The target is ester cyclase from an unclassified member of the Sorangiineae; the chain modelled may be one domain of the full protein. The binder is an antibody Fv, a heavy-chain and a light-chain variable domain, with each chain numbered sequentially from its first residue.

Target sequence: MTTQAFTVENFAQFWAKPDASLVAHAVTEDVVGHWPGTEEPARGVVAYAARIAQVLALVPDLSLEVLEHAIHHDLLFIRWMARGTGAKGPFTLNGIDRIRLRDGRVAENVIVFDTLRFREVVGAPVPYAGQLRPEPPQATLATSSV

Starting binder: VH: DVQLQESGPGLVKPSQSLSLTCSVTGYSDDSGYISNWIRQFPGNKLEWMGYIFWDDNTYYNPSLKNRVSITRDTSKNQFFLKLNSVTAEDTARYYCTRRDRGISYWGQGTLVTVSA VL: DIVMTQSQKFMSTSVGDRVSITCKASQNIELYLAWYQQKPGQSPKLLIYSASRRYTGVPDRFTGSGSGTDFTLTINNMKSEDLADYFCQQLLLPPLTFGAGTKLELK

Modelled complex:
Amino acid sequence: MTTQAFTVENFAQFWAKPDASLVAHAVTEDVVGHWPGTEEPARGVVAYAARIAQVLALVPDLSLEVLEHAIHHDLLFIRWMARGTGAKGPFTLNGIDRIRLRDGRVAENVIVFDTLRFREVVGAPVPYAGQLRPEPPQATLATSSV
Amino acid sequence: DVQLQESGPGLVKPSQSLSLTCSVTGYSDDSGYISNWIRQFPGNKLEWMGYIFWDDNTYYNPSLKNRVSITRDTSKNQFFLKLNSVTAEDTARYYCTRRDRGISYWGQGTLVTVSA
Amino acid sequence: DIVMTQSQKFMSTSVGDRVSITCKASQNIELYLAWYQQKPGQSPKLLIYSASRRYTGVPDRFTGSGSGTDFTLTINNMKSEDLADYFCQQLLLPPLTFGAGTKLELK
């Protein structure tokens, strides 16, 4: 068990310098992550951490900045701005995480952002929970312009 | 340059506790790192013992059956290992490490022998 | 626990050879894999982190490749100072387990 309840500051600190190996102690064993544009949620610590690792493999310099938040009972709503480098160069993307806490740890996270924009700026679809590995961005114009 | 140095007794009697200190120099970040204890047995097998986060949250290897605790003192940039109820099977070289975004910095290791 | 398997305990090689050491994870660890070199009497030294990123000062003859469950450390143009034990470690989920190691030896 963690000794501290998960907070928006913990979210901000994690996403300023993200590392999927830090996820395991912030979430419940049965955590569920709902990522937009995917059919199945990531269920359990392994799948949840792997989904975050997959996104970071697509956008290695990804960071999220918290713009505003709200707290309602065991729910934490966080609006954020993502920054990173994708197929067409540097990008920003807005989104929201709705986190449900249990015993001070993340038990469920519903993630919302524009998946069409994600695909456009990253050059690949949002990773999903199955065995599919995200392909590296394959935009010919981005690779040939280097 | 980041440097880690283990210190503590090299000989411990069975049933007592093993206590080690890791002193870290050349590292200035106050968040986003993980501090680990790892041991290497005779025959070269490496075993991760546990880690402590910069915010004092810990995780331990279940194989140690709750005998291990890891703590830290941020004012001295140190972290500590305590292993209770030791037996001869705990004889190993003990390493401390610090990891930051995939990069692991290792101490030189200290041999601890558990013997009557 | 994620089991890390290095199927070859020993490998015989010669100076100048290309050597490939494998490491297999029992479940998907994405890119959260490190390779270490250990010479007698020394601590493990980081060679590769994040599966393929070479640590500072590591010669470019060392390359890491793979993702998910299958990983390879390749040494091009083997040198005598590369005779050592090589370990992989997964870094995604605790316990942060190591492979059993691969020792490179001269033929």

The site runs along two target helices and the loops beside them. Small and nonpolar residues line much of it: A20, L22 and A24 on one helix, V45, V46, A49, A50 and A53 on another. Polar and charged groups sit among them, notably K17, D19, S21, H25 and Q54. In the starting model, the heavy chain supplied most of the charge pairing: D29 and D100 with K17, and R99 with D19. Heavy-chain F53 lay against L22 and H25, while the light chain covered the alanine-rich helix with E30, Y32, L92 and L93. No structure or affinity here was measured; each verdict on binding is a computed one, taken from how a structure prediction model rated the modelled interface.

The first variant carried light-chain E30I + L93V, and its predicted binding was far stronger than the starting design's, so it became the working design. E30, in CDR-L1, had touched A50 and A53 and hydrogen-bonded to Q54. I30 kept the packing but gave up that bond. In CDR-L3, V93 still touched V46 and added V45. Two nonpolar side chains on a largely nonpolar helix face plausibly explain the gain, though the edits were not separated.

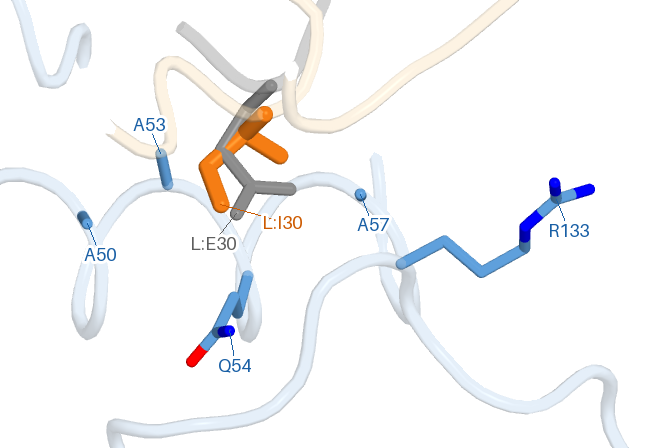
Light-chain E30I, old side chain gray and new one orange, with target residues A50, A53, Q54, A57 and R133 in blue. Only one of the repeated predictions is pictured each time, with dashes for its possible hydrogen bonds; the description keeps to bonds found in a majority of the models.

Light-chain Y32F + R53S underperformed the working design in silico and was set aside. Y32, in CDR-L1, had hydrogen-bonded through its side chain to the backbone of A20. F32 kept the packing on A20, S21 and A53 but, lacking the hydroxyl, could not make that bond. R53, in CDR-L2, had made only slight contact with the target, and S53 made none that held. The lost bond may have contributed, but the pair cannot be untangled.

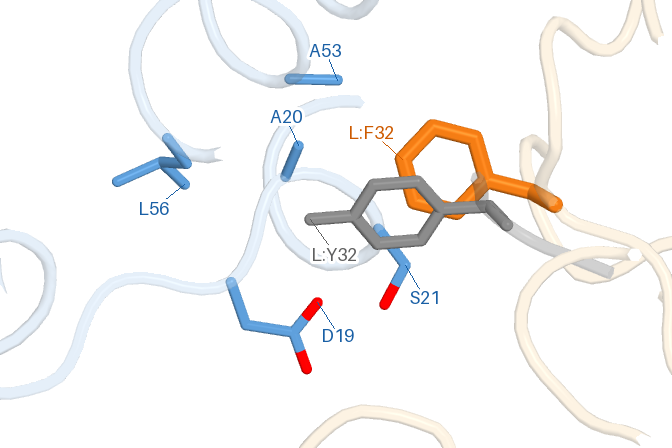
Light-chain Y32F beside target residues D19, A20, S21, A53 and L56.

Next came heavy-chain F53S with light-chain I30L, a variant predicted to bind more weakly than the working design, which stayed in place. F53, in CDR-H2, had covered L22 and H25; S53 only grazed H25. Across the interface, L30 lost most of I30's hold on A50 and A53 and no longer reached Q54. The likeliest reason is lost nonpolar contact at both positions, even though heavy-chain D29 regained its salt bridge with K17.

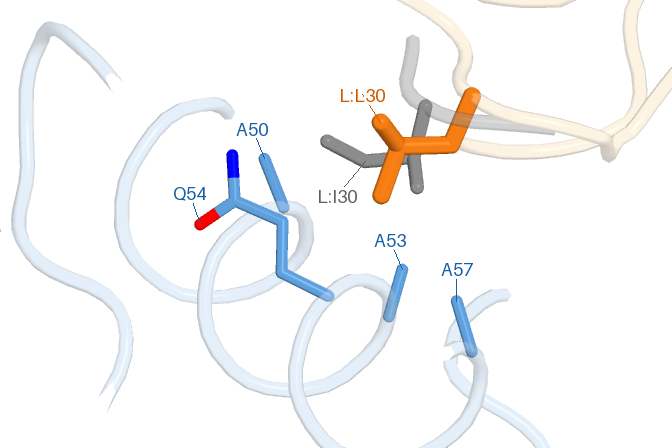
Light-chain I30L beside target residues A50, A53, Q54 and A57.

Heavy-chain W54E with light-chain L92S was likewise predicted to diminish binding, and the working design was kept. W54, in CDR-H2, had no lasting target contact, and E54 merely brushed Q13. L92, in CDR-L3, had packed against A49 and A50, whereas S92 only grazed A20 and S21. The binder also settled into a shifted pose, so the contacts cannot be compared one for one. Replacing leucine with a small polar residue on an alanine surface is a reasonable suspect, no more.

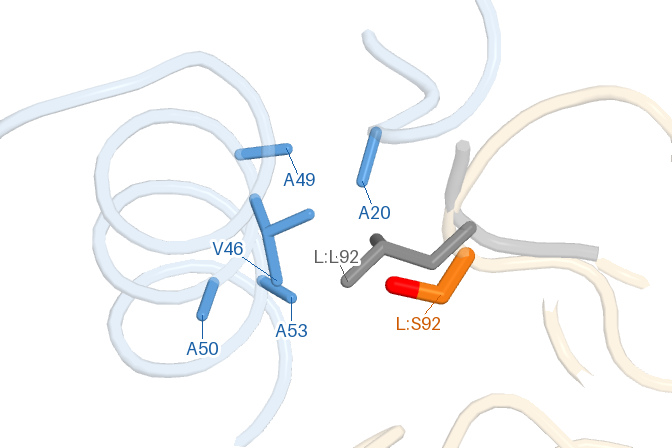
Light-chain L92S beside target residues A20, V46, A49, A50 and A53.

Heavy-chain R101Y with light-chain P94N gave far weaker predicted binding, and neither edit was carried forward. R101, in CDR-H3, had sat close to K17, a pairing of like charges that should be unfavorable, while P94, in CDR-L3, packed on A24. The model could not place this variant on the site with confidence, so its new contacts cannot be read. The result says only that the combination was poorly tolerated, not which edit was responsible.

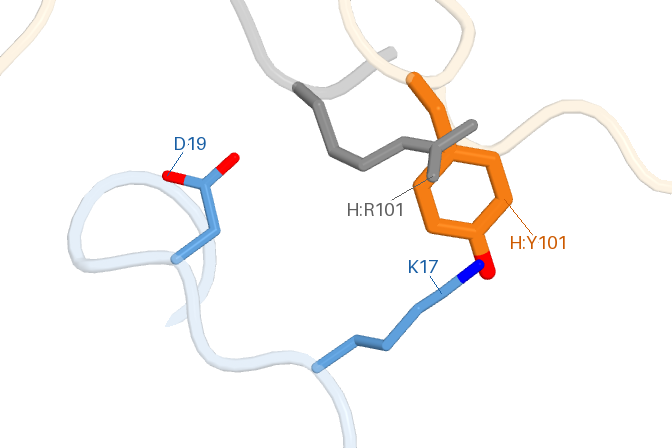
Heavy-chain R101Y, with the variant laid onto the earlier design's pose, beside target residues K17 and D19.

The variant with heavy-chain Y51Q and light-chain Y32W was also predicted to bind much more weakly than the working design, which remained unchanged. Y51, in CDR-H2, had lightly touched S21 and A24; Q51 held no steady contact. W32 still packed on A20 and A53 but lost S21 and the hydrogen bond to the backbone of A20. Those losses fit the drop, although heavy-chain N57 gained a hydrogen bond to Q4 and the two edits were never tested apart.

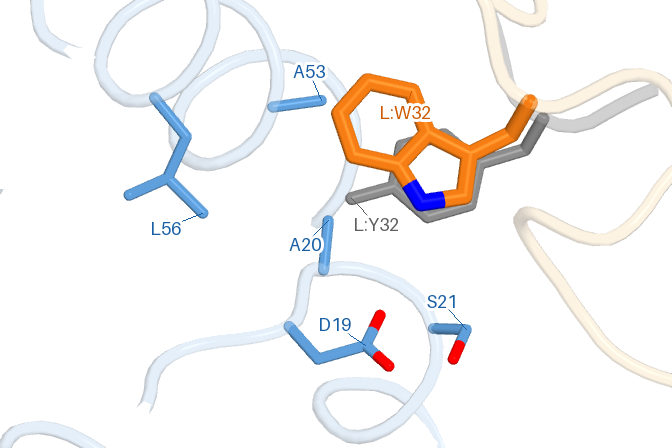
Light-chain Y32W beside target residues D19, A20, S21, A53 and L56.

Light-chain L92Y, tried alone, was predicted to diminish binding by a wide margin, and L92 was retained. L92 had packed on A49 and A50. With tyrosine there, the model found no trustworthy placement for the binder, so no replacement contacts can be described. Because this was a single edit, the predicted loss belongs to it; the larger aromatic ring may simply not have fitted against the helix.

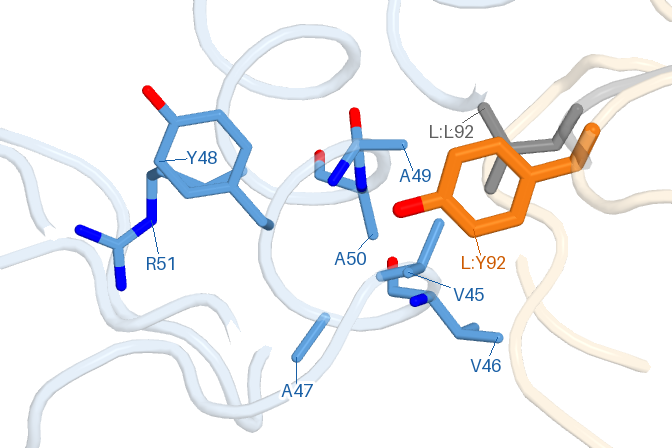
Light-chain L92Y, with the variant laid onto the earlier design's pose, beside target residues V45, V46, A47, Y48, A49, A50 and R51.

Heavy-chain Y51F, another single edit, came out weaker in predicted binding, leaving the working design as it was. The edit removes only a hydroxyl, yet the slight contacts of Y51 with S21 and A24 disappeared. Light-chain I2 and Q27 also lost their packing on V46. A polar group at position 51 may be useful beside S21, but Y51 was making no hydrogen bond to the target in this working design, so the contacts explain the result only in part.

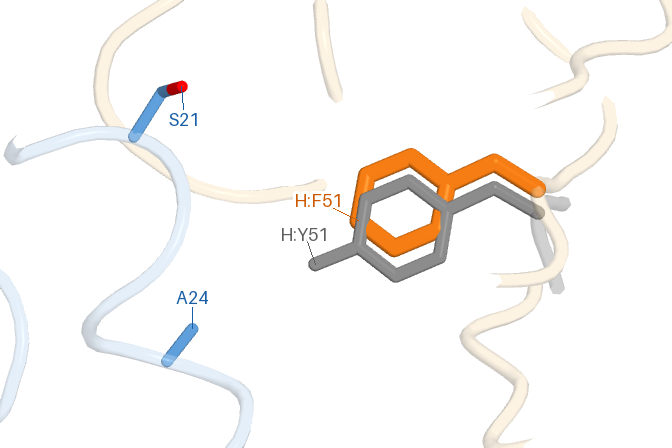
Heavy-chain Y51F beside target residues S21 and A24.

Heavy-chain W54L outperformed the working design in silico and replaced it. Neither W54 nor L54 made a steady contact with the target, so the gain cannot be read from the edited residue itself. The visible change was nearby in CDR-H2, where heavy-chain Y59 now packed on A24. That may have helped, but the contacts do not settle the matter.

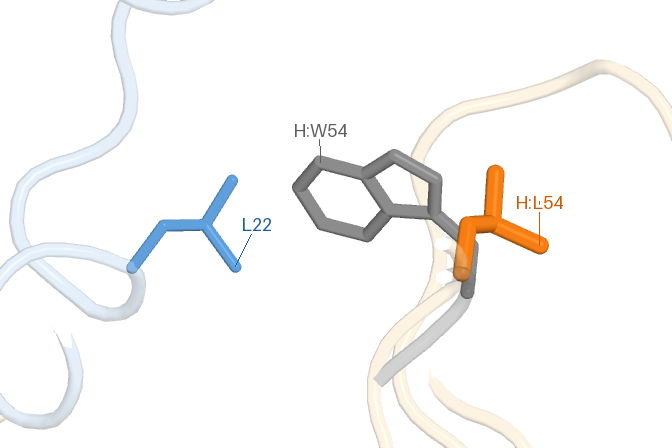
Heavy-chain W54L beside target residue L22.

Heavy-chain D55G + Y59L was predicted to bind more tightly again, and both edits were carried forward. D55 had only skimmed Q4 and H25, and G55 touched nothing steadily. L59 kept the packing on A24 but let go of H25. Meanwhile, the side chain of heavy-chain Y51 gained a hydrogen bond to the backbone of S21, and I34 reached D19. On the light chain, Y32 lost its bond to the backbone of A20. The new heavy-chain contacts may have outweighed that loss, with credit shared between the edits.

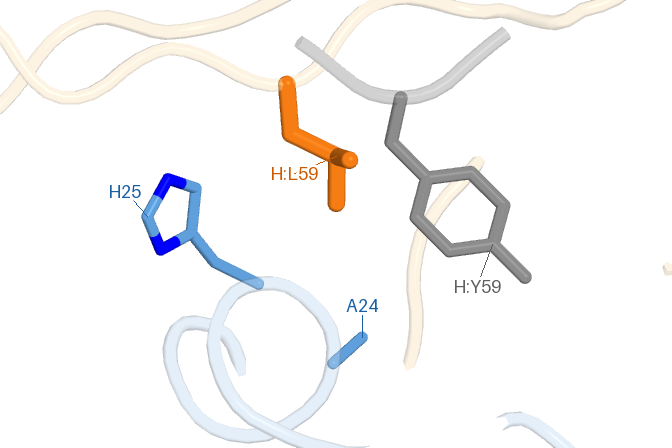
Heavy-chain Y59L beside target residues A24 and H25.

Heavy-chain G32H + Y51D left predicted binding about the same, so the working design was not replaced. H32, in CDR-H1, traded a light touch on K17 for one on Q13. D51 gave up Y51's hydrogen bond to the backbone of S21 and its packing on S21 and L22, but hydrogen-bonded to H25 and packed against it. One polar interaction seems to have been exchanged for another, a fair account of a level result.

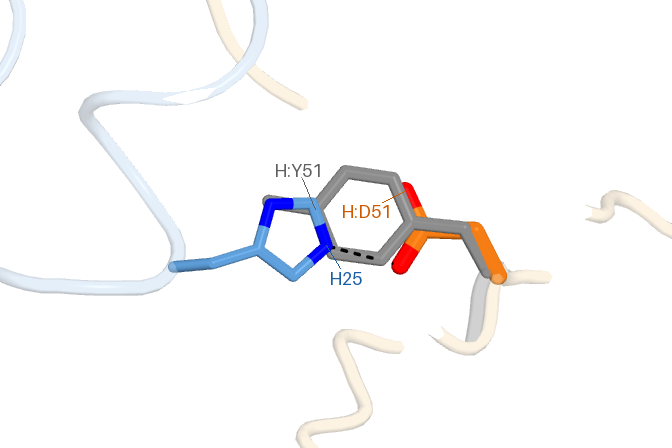
Heavy-chain Y51D, with the old binder laid onto the new pose, beside target residue H25.

With heavy-chain D29I + L59F, predicted binding was far weaker, and the working design stood. D29 had no steady contact at this stage, and neither did I29. F59 packed on both A24 and H25, so it lost no contact of its own. The damage appeared elsewhere: heavy-chain D100 lost its salt bridge with K17, and the backbone of T58 lost its hydrogen bond to H25. The missing charge pair is a plausible cause, but which edit disturbed it is unknown.

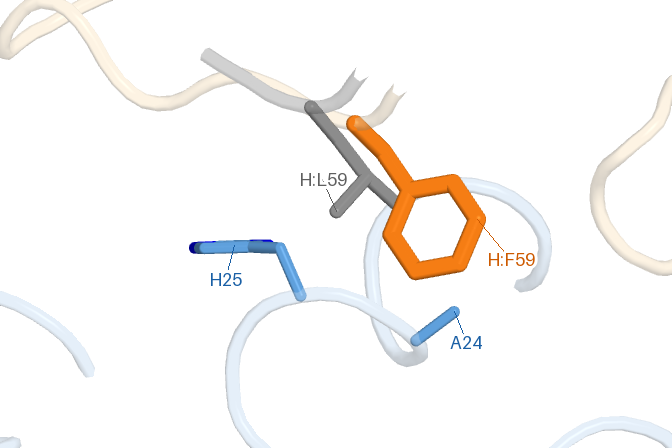
Heavy-chain L59F beside target residues A24 and H25.

Heavy-chain F53Y was predicted to bind more weakly than the working design, and F53 was kept. Y53 still packed on L22 but no longer on H25. The added hydroxyl may sit poorly in a contact that is mostly nonpolar. R101 also moved away from K17, which should have eased a repulsion, so that change does not account for the loss.

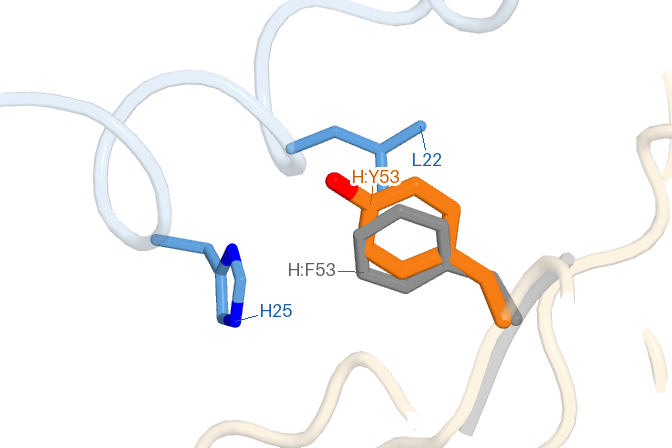
Heavy-chain F53Y beside target residues L22 and H25.

The variant with heavy-chain L54E + R99Y fell far below the working design in predicted binding and was dropped. L54 had by now been packing on Q13, a contact E54 did not keep. R99, in CDR-H3, had formed a salt bridge with D19 and a hydrogen bond to S21; Y99 retained only a hydrogen bond to D19. Losing a positive charge opposite an aspartate probably hurt, though the edit at position 54 may have added to it.

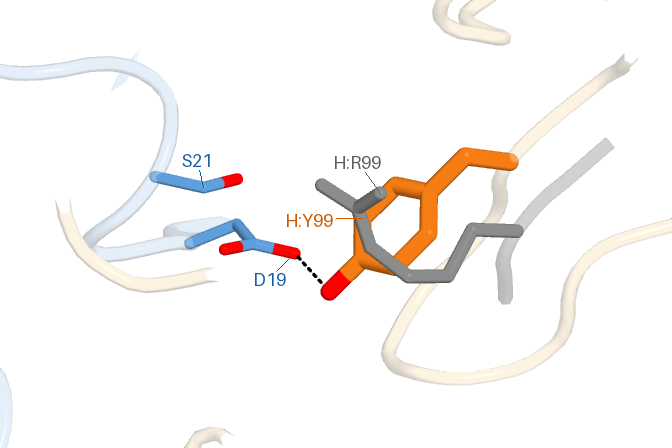
Heavy-chain R99Y beside target residues D19 and S21.

Heavy-chain F53L with light-chain L91E was modelled as a weaker binder than the working design, which was left alone. L53 still packed on both L22 and H25, and E91, in CDR-L3, brushed S21 just as L91 had. The pose shifted, however, and heavy-chain Y51 lost its packing on S21 and its hydrogen bond to that residue's backbone. Those losses may explain the result, but neither edit can be blamed individually.

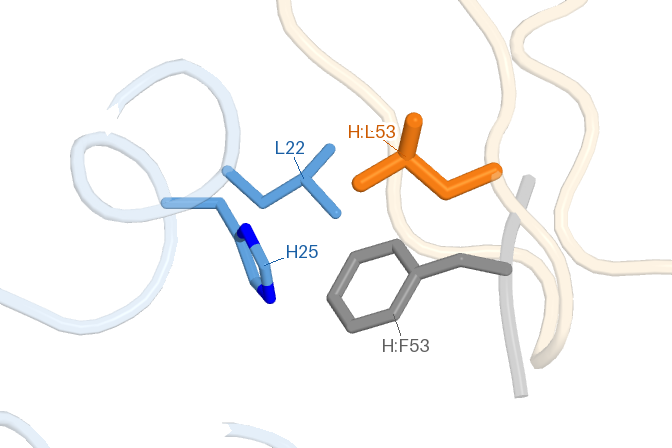
Heavy-chain F53L beside target residues L22 and H25.

Light-chain L31T + Y32T gave stronger predicted binding than the working design, and both edits were adopted. T31 touched A57 as lightly as L31 had, while T32 kept only a faint contact with A53 where Y32 had packed on A20 and A53. The gains lay on the heavy chain: R101 packed on D61 and its side chain hydrogen-bonded to the backbone of P60, and L59 regained H25. The smaller threonine at position 32 may have allowed this rearrangement, but that is an inference from a paired change.

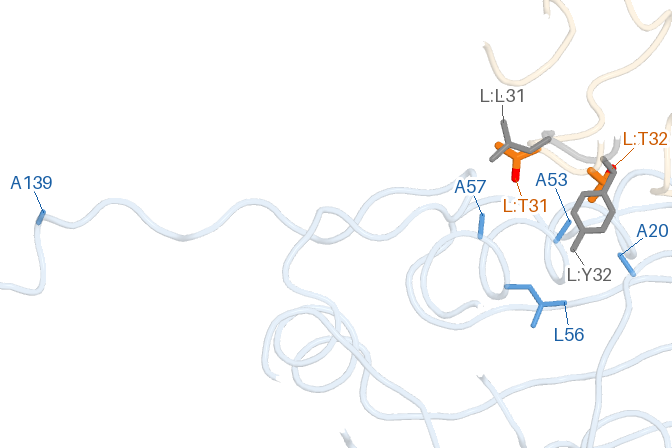
Light-chain L31T + Y32T beside target residues A20, A53, L56, A57 and A139.

That variant is the overall best, and its predicted binding is far stronger than the starting design's. It carries heavy-chain W54L, D55G and Y59L with light-chain E30I, L31T, Y32T and L93V.

Final binder: VH: DVQLQESGPGLVKPSQSLSLTCSVTGYSDDSGYISNWIRQFPGNKLEWMGYIFLGDNTLYNPSLKNRVSITRDTSKNQFFLKLNSVTAEDTARYYCTRRDRGISYWGQGTLVTVSA VL: DIVMTQSQKFMSTSVGDRVSITCKASQNIITTLAWYQQKPGQSPKLLIYSASRRYTGVPDRFTGSGSGTDFTLTINNMKSEDLADYFCQQLLVPPLTFGAGTKLELK

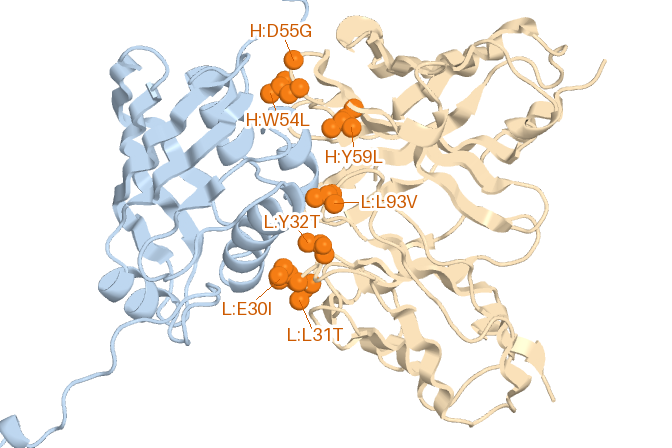
The whole final complex, target pale blue and binder pale orange, with side chains that differ from the start shown as orange spheres.

For this target, the predictions favor a binder that pairs a nonpolar surface with a few well-placed charges. On the light chain, nonpolar side chains suit the helix running from V45 to A53: I30 and V93 arrived together in the variant with the large predicted gain, and L92 should stay, since tyrosine there was heavily penalized on its own. Position 32 does not require an aromatic residue; threonine was accepted alongside L31T.

On the heavy chain, F53 is the best choice seen against L22 and H25. Tyrosine alone was predicted to be worse, and serine and leucine fared worse in paired variants. Leucine suited position 54, while glutamate appeared there only in variants that lost ground. Leucine at 59 came in with D55G. Y51 is worth keeping for its bond to the backbone of S21: phenylalanine was predicted to weaken binding, though aspartate, tested with G32H, roughly held level.

The charges should match the target's own: R99 facing D19, D100 facing K17, and R101 near D61. Replacing either arginine with tyrosine coincided with a large predicted loss, each time beside a second edit. What to avoid, then, is a bulky ring at light-chain 92, polar substitutions on the nonpolar patches, and edits that disturb the charge pairs.